A tyrosine lies among the strands of this target, with hydrophobic side chains on one side and polar ones on the other, and the binder lays its second helix across it. The target is a Surface-adhesin protein E-like domain-containing protein from Nitrosomonadaceae, and the binder is an 88-residue helical minibinder. All structures here are predictions, and the verdicts on binding are computed from their interfaces, not measured.

Target sequence: MRKIVLMILLTLVNSNAVAEWTQVGSKNQETDLTLYVDYETIQKKDDNARMWSLVDFETMQEEKTEPFSAKTHHEYECKNEKIKQLFYSLYNESMGGGTMTYSNSDAHEWASVLHKSQDEVLLKIACGKQI

Starting binder: MTLLEQLMEEAERLAERLEEMLESGEYDIDELDEESNKLMEYLFRIYANVSDSDLDDEEREEMLDLYRRMKKIMREVRKKKREARKRQ

Here is the predicted structure of the unmutated complex.
Amino acid sequence: MRKIVLMILLTLVNSNAVAEWTQVGSKNQETDLTLYVDYETIQKKDDNARMWSLVDFETMQEEKTEPFSAKTHHEYECKNEKIKQLFYSLYNESMGGGTMTYSNSDAHEWASVLHKSQDEVLLKIACGKQI
Amino acid sequence: MTLLEQLMEEAERLAERLEEMLESGEYDIDELDEESNKLMEYLFRIYANVSDSDLDDEEREEMLDLYRRMKKIMREVRKKKREARKRQ
Repeated sequence: MRKIVLMILLTLVNSNAVAEWTQVGSKNQETDLTLYVDYETIQKKDDNARMWSLVDFETMQEEKTEPFSAKTHHEYECKNEKIKQLFYSLYNESMGGGTMTYSNSDAHEWASVLHKSQDEVLLKIACGKQI
Repeated sequence: MTLLEQLMEEAERLAERLEEMLESGEYDIDELDEESNKLMEYLFRIYANVSDSDLDDEEREEMLDLYRRMKKIMREVRKKKREARKRQ
């Protein structure tokens, strides 16, 4: 994990284009889900913020792990601590790799962000609040 | 009804439908794929919305069981997609 973070930092120094996923917290031990954010996608306007996040996921087939990943675009109301999904996409490889196999841009309603949830961590990052 | 309860109910209905489709063999491969991806989206929303302080042990285990059930469905759908490609 520390070697992965070092590799990401090195690519940030040399990169001018591609999404840079930074791991947020540790891998969930019960689900094997790992959360990432792209800090360069944070856009703030008035009390609202938008940000892309990614979740890595895998499943087992014939004793082998098979990866998936999902990218989500959210909007946040920073004062009221609300979140709204704007776009969801699923990929058949880790870290947004391979082919996009599914996407959803349906309008969602604002939802309250629960204390100690992943959504709270994402809101704090997007809104520049202390984690 | 809370958002989490709504998401759990929708995910359970999708899982049951997908399992019935897989068991019967009566499905369009594109429909099977689309529905399984909707199920995965609900899974990610569920886990993003969960707080450890809001769940007791029974509720947490129910969510984990749903997660494991969804992973099994996704594996079977991927297998069926591979089999469908070989028949072309």

That tyrosine is the target's Y88, contacted by the binder's E41 and F44, while the binder's third helix runs past target residues E30, T31 and E66. Each step makes substitutions in the working design, the best binder so far, and is judged against it. Substitutions are dropped unless noted otherwise.

## Step 1: R60N

R60N is expected to reduce affinity. In the third helix, R60 forms a salt bridge with target E30, whereas asparagine finds no stable partner. The binder's F44 also loses target L33. Removing positive charge near an acidic loop may be the cost, and asparagine is a poor helix former besides.

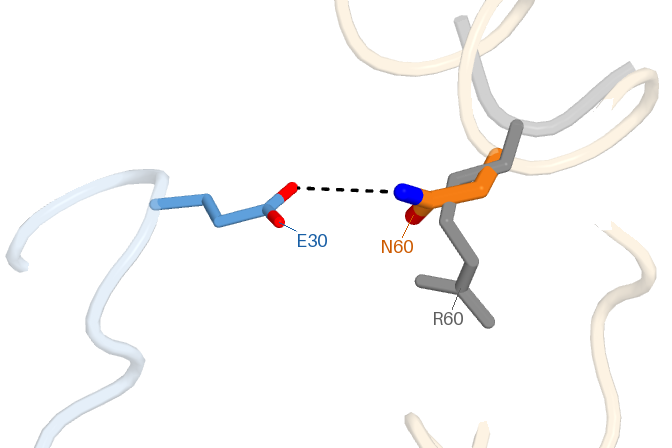
R60N beside target E30, with the old side chain gray, the new one orange and target residues blue. Each close-up shows one of several predicted models, with close polar atoms joined by dashes; the text follows the consensus of the predictions, so the two can differ.

## Step 2: M40Y+K71N

Predicted affinity falls with M40Y+K71N. In the second helix, M40 rests against target F57 and L90, but the bulkier tyrosine meets target P67 instead. N71 loses the lysine's slight touch on target T59. The binder shifts, gaining a salt bridge to target K116 but losing backbone hydrogen bonds to H115 and D119. Either substitution could be responsible.

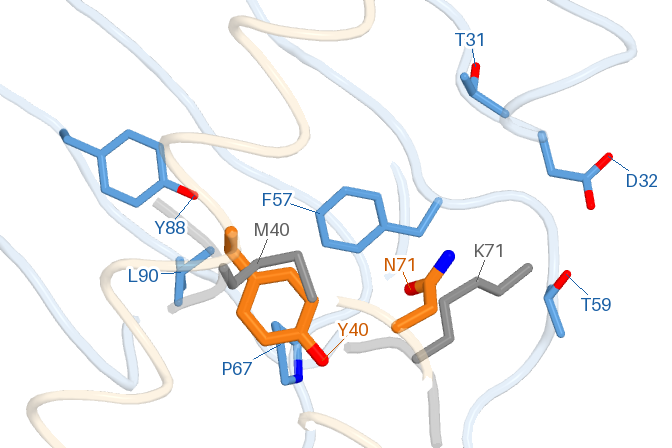
M40Y+K71N with target F57, T59, P67 and L90.

## Step 3: R60K

R60K leaves expected affinity about the same. Like asparagine, lysine fails to hold the salt bridge to target E30, so that bridge alone cannot explain step 1. Retaining a positive charge, or a side chain comfortable in a helix, may be enough.

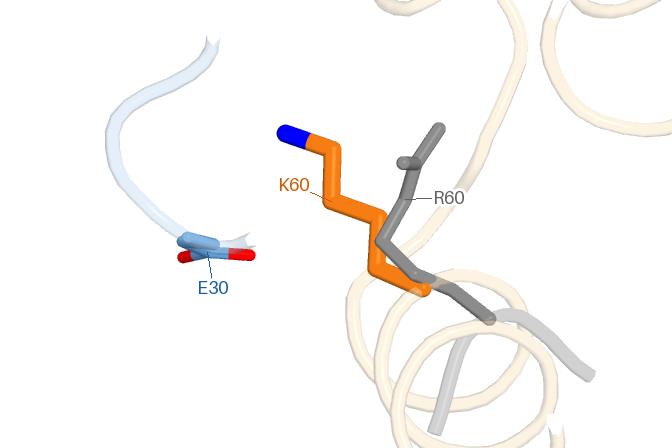
R60K beside target E30.

## Step 4: K38L

K38L is expected to reduce affinity. Both side chains merely graze target Y102 from the second helix, and the binder's M40 even gains a contact with target F68. The contacts do not explain the loss.

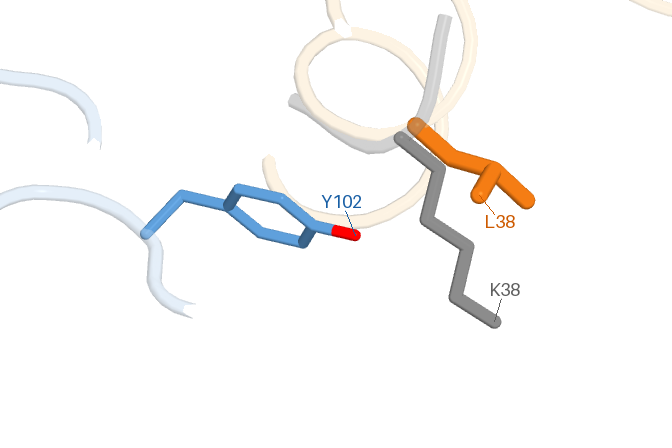
K38L beside target Y102.

## Step 5: E41R+R78V

With E41R+R78V, expected affinity drops sharply, and no reliable binding arrangement emerges. E41 ordinarily hydrogen-bonds to target Q85, Y102 and N104, while R78 pairs with target E66. Arginine reverses the charge at the first site and valine removes it at the second. Both are plausible liabilities, but their effects cannot be separated.

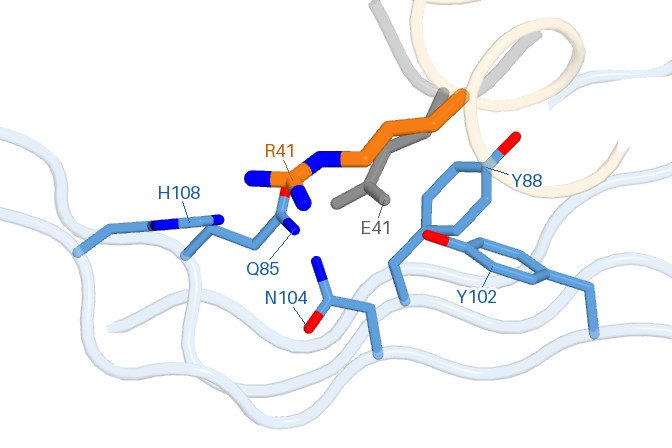
E41R, overlaid on the earlier pose, with target Q85, Y88, Y102 and N104.

## Step 6: L64F+K79M

The pair L64F+K79M is predicted to reduce affinity. L64 lies against target E30, and phenylalanine extends that contact to T31. Neither residue at binder position 79 engages the target consistently. A larger hydrophobic group may suit this polar loop poorly, though the contacts offer no clear explanation.

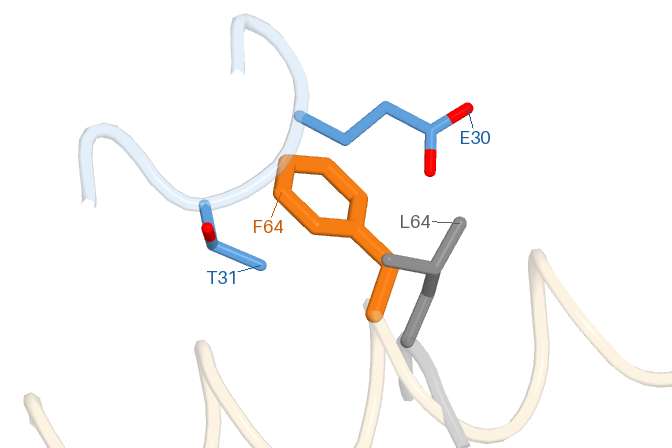
L64F with target E30 and T31.

## Step 7: E41I

E41I lowers expected affinity. Isoleucine still touches target Y88 but cannot make the glutamate's hydrogen bonds to Q85, Y102 and N104. The binder moves, picking up contacts through its L3 while losing its links to target E30, H115 and D119. This suggests that the glutamate's polar network helps set the position of the whole helix.

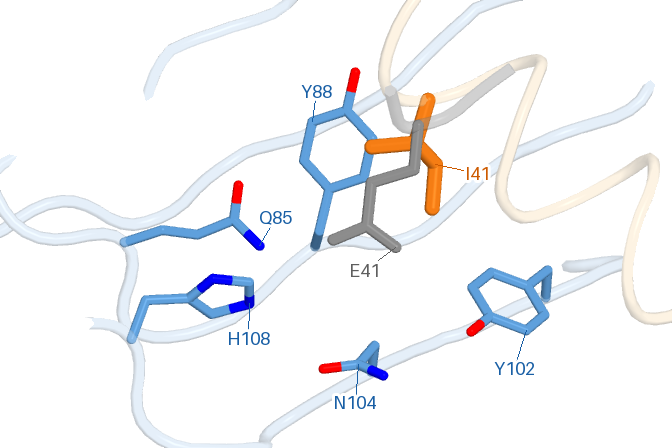
E41I among target Q85, Y88, Y102 and N104.

## Step 8: F44H

Little change in affinity is expected from F44H. Phenylalanine sits among target L33, V55, F57, A70 and Y88. The smaller histidine keeps F57 and Y88 and adds a hydrogen bond to Y88, while the binder's S51 loses its bond to target H115. The new polar contact may roughly offset the lost packing.

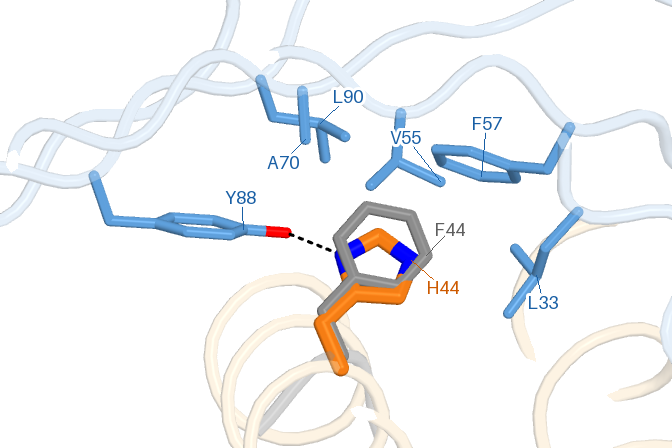
F44H among target L33, V55, F57, A70 and Y88.

## Step 9: L3S+N37W

L3S+N37W is expected to reduce affinity greatly, leaving the binder's placement uncertain. L3, in the first helix, only brushes target A111, whereas N37 fits against target L90 and Y102. Tryptophan may be too large there, but replacing leucine with serine could also loosen the binder's own fold.

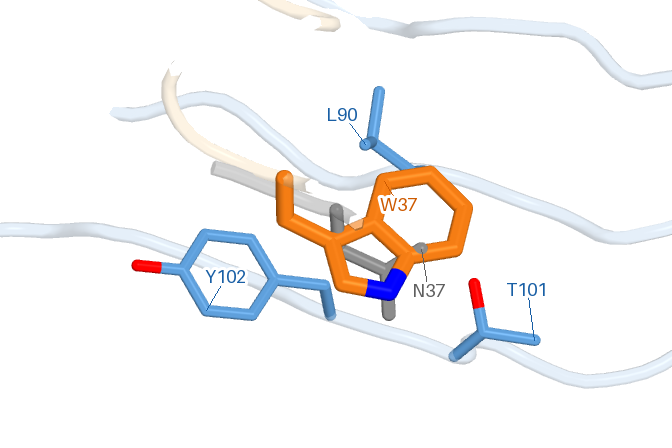
N37W with target L90, T101 and Y102.

## Step 10: E34Y+Y67K

Predicted affinity holds roughly steady with E34Y+Y67K. Tyrosine at binder position 34 leans on target Y102, as the glutamate did. In the third helix, Y67 contacts target T31 and bonds to its backbone, while lysine bonds to the E30 backbone and forms a salt bridge with D32. The acidic loop seems to accept either set of polar contacts.

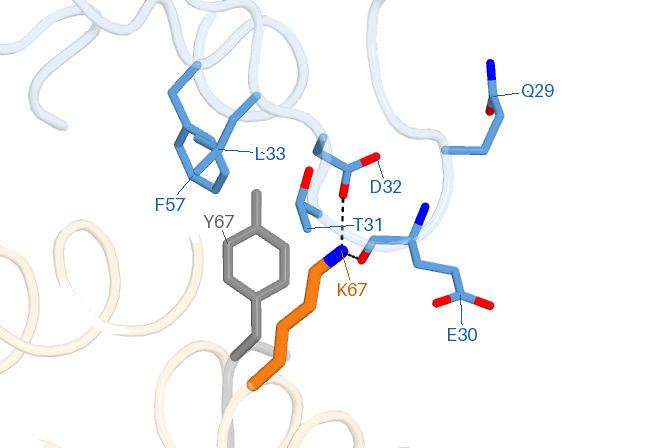
Y67K with target E30, T31 and D32.

## Step 11: R45L+Y67K

A large reduction in affinity is expected from R45L+Y67K, and the complex cannot be modelled with confidence. Y67K was tolerated in step 10, albeit with another partner, so suspicion falls on R45L. The arginine only skims target Q85 and H108, but it could support this polar region by pairing with the binder's E41, one turn away.

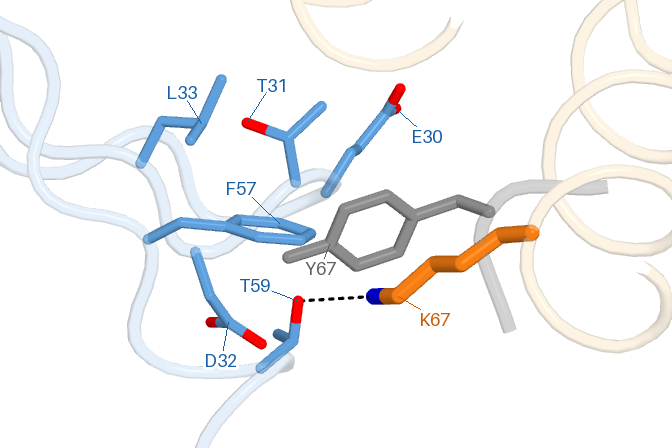
Y67K with target E30, T31, D32 and L33.

## Step 12: R75P+R78K

R75P+R78K is expected to reduce affinity. Lysine preserves the salt bridge to target E66, though not the arginine's packing, and proline touches target Q61 where R75 had no lasting contact. Several second-helix contacts also disappear. Proline may distort the third helix and disturb its neighbour, although the lysine could contribute.

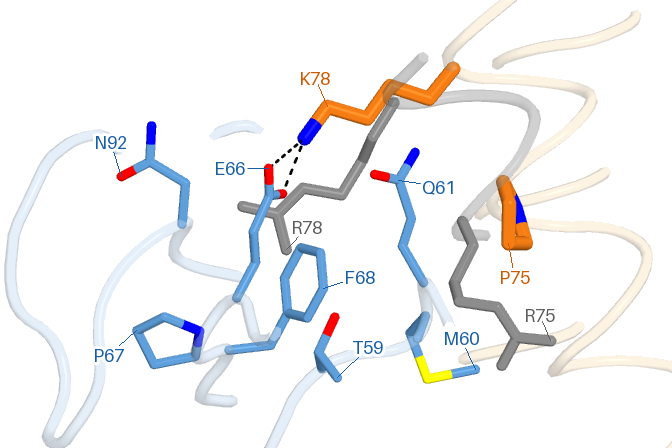
R75P+R78K with target Q61 and E66.

## Step 13: A48V+R75W

A48V+R75W makes no appreciable difference to predicted affinity. Near the end of the second helix, valine reaches target L35 but loses the alanine's backbone hydrogen bond to D119. The binder's N49 gains bonds to the backbone of target Q118 and D119, while S51 releases target H115. W75 scarcely reaches target K64. Gains and losses appear to balance.

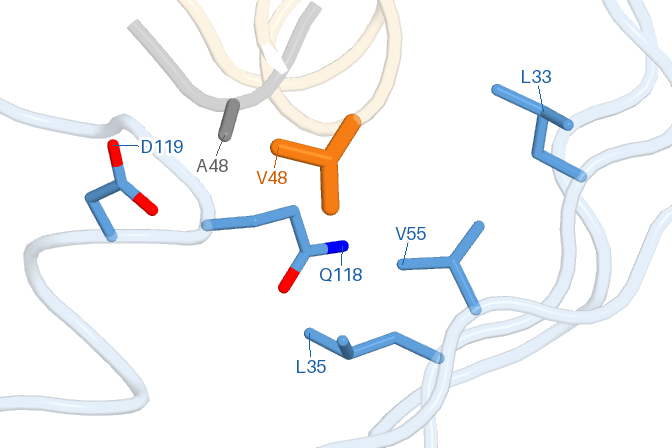
A48V with target L35, Q118 and D119.

## Step 14: A48M+M74F

A48M+M74F is expected to enhance affinity, and both substitutions enter the working design. M48 keeps the backbone bond to target D119 and extends against L35, Q118, D119 and L122. In the third helix, where M74 had no persistent contact, phenylalanine meets target F57, F68 and L90. Each appears to cover a hydrophobic patch that was underused, so neither can take sole credit.

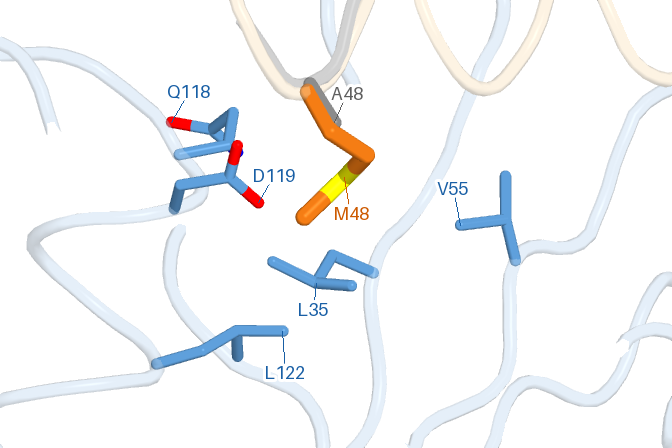
A48M with target L35, Q118, D119 and L122.

## Step 15: F74L

Expected affinity declines with F74L. Leucine holds none of the ring's contacts with target F57, F68 and L90, and the binder shifts, loosening contacts with target L33, Q118 and E30. Since methionine also failed to engage this patch, it probably needs the reach and flat face of an aromatic ring.

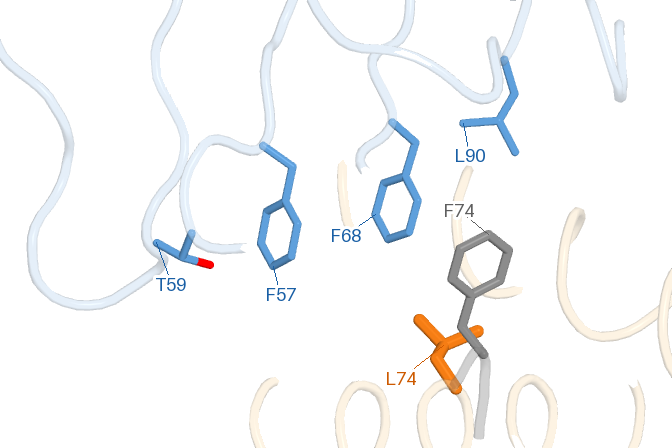
F74L with target F57, T59, F68 and L90.

## Step 16: N37T+Y47N

N37T+Y47N is predicted to reduce affinity severely, with no trustworthy pose remaining. In the working design, N37 contacts target L90 and Y102 and bonds to the T101 backbone. Y47 spans target N28, L33 and Q118, hydrogen-bonding to the last. Threonine may miss the backbone bond and asparagine probably cannot replace the ring, but the blame cannot be divided.

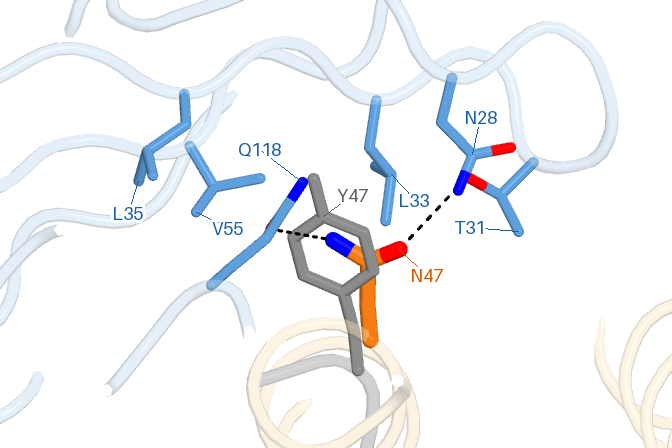
Y47N with target N28, L33 and Q118.

## Step 17: R82F

Affinity is expected to stay much the same with R82F. Late in the third helix, arginine hydrogen-bonds to target Q61 and pairs with E66, while phenylalanine makes no regular contact. These peripheral interactions seem to add little, perhaps because water competes for them.

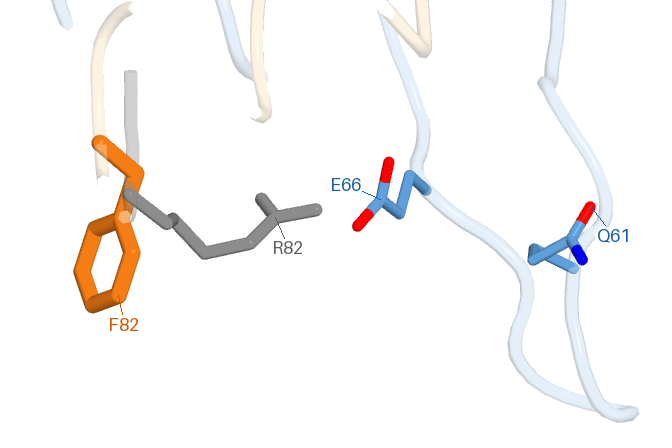
R82F with target Q61 and E66.

## Step 18: M48W

M48W brings a steep fall in expected affinity. Tryptophan still touches target L35 and Q118 but loses L122 and D119, including the backbone bond. The binder is displaced, and its links to target H115 and E30 break. A site that admits alanine, valine and methionine apparently lacks room for this rigid double ring.

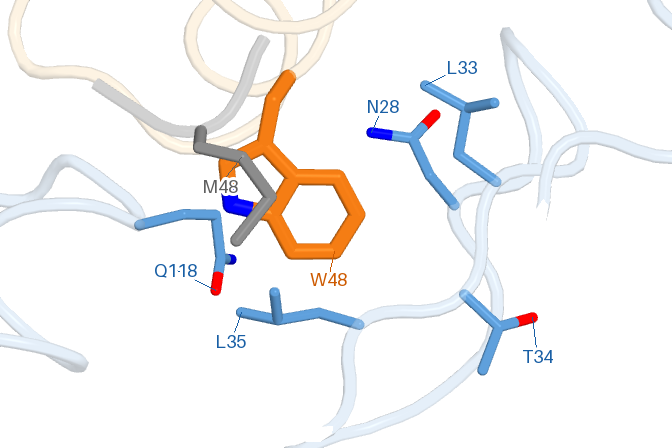
M48W with target L33, L35 and Q118, the old binder overlaid on the new pose.

## Step 19: F44H

This time F44H is expected to enhance affinity, and it is kept. In the working design, F44 contacts only target V55 and Y88. Histidine gives up V55 but meets L33, F57 and Y88 and hydrogen-bonds to Y88, while the binder's F74 gains target T59. The contrast with step 8 suggests that, with M48 and F74 present, there is less packing to sacrifice, so the hydrogen bond becomes a net gain.

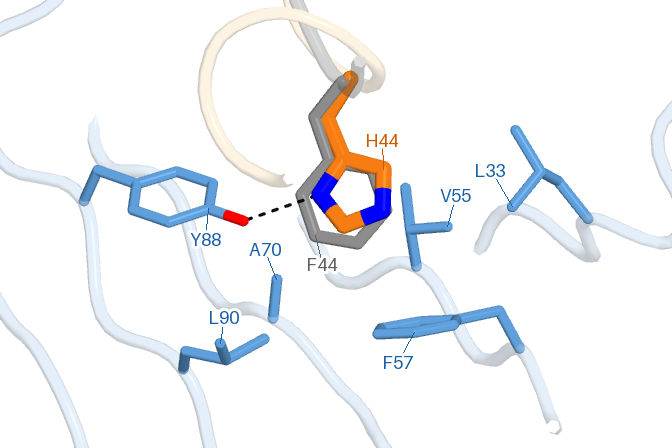
F44H among target L33, V55, F57 and Y88.

## What the target wants

The best design carries F44H+A48M+M74F and is expected to bind much more tightly than the starting one, with a confidently predicted interface.

Final binder: MTLLEQLMEEAERLAERLEEMLESGEYDIDELDEESNKLMEYLHRIYMNVSDSDLDDEEREEMLDLYRRMKKIFREVRKKKREARKRQ

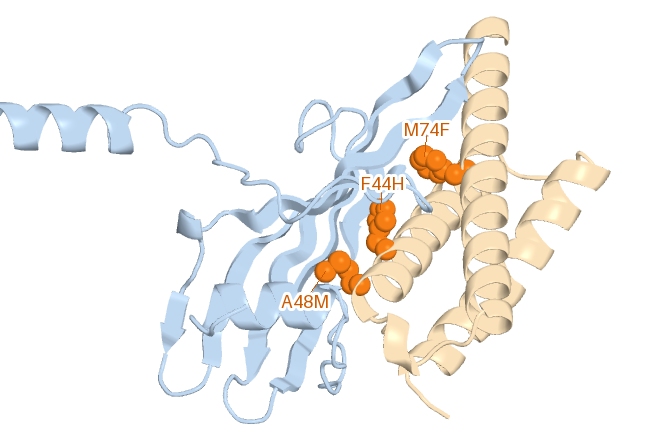
The final complex, with the target pale blue, the binder pale orange and the substituted side chains as orange spheres.

The predictions favor a polar centre supported by well-fitted hydrophobic contacts. Binder position 41 suits glutamate, which bonds to target Q85, Y102 and N104. Position 48 suits a flexible methionine against target L35 and L122, and position 74 an aromatic ring against F57, F68 and L90. With those two in place, histidine at position 44 is preferred for its bond to target Y88.

The binder's N37, M40, R45 and Y47 are worth retaining, although that evidence comes only from paired substitutions. Near the target's acidic loop, position 60 favors arginine or lysine over asparagine, while the salt bridge from position 82 appears dispensable. The predictions argue against tryptophan at 48, leucine at 38 or 74, a hydrophobic replacement for E41 and, less certainly, proline within the third helix.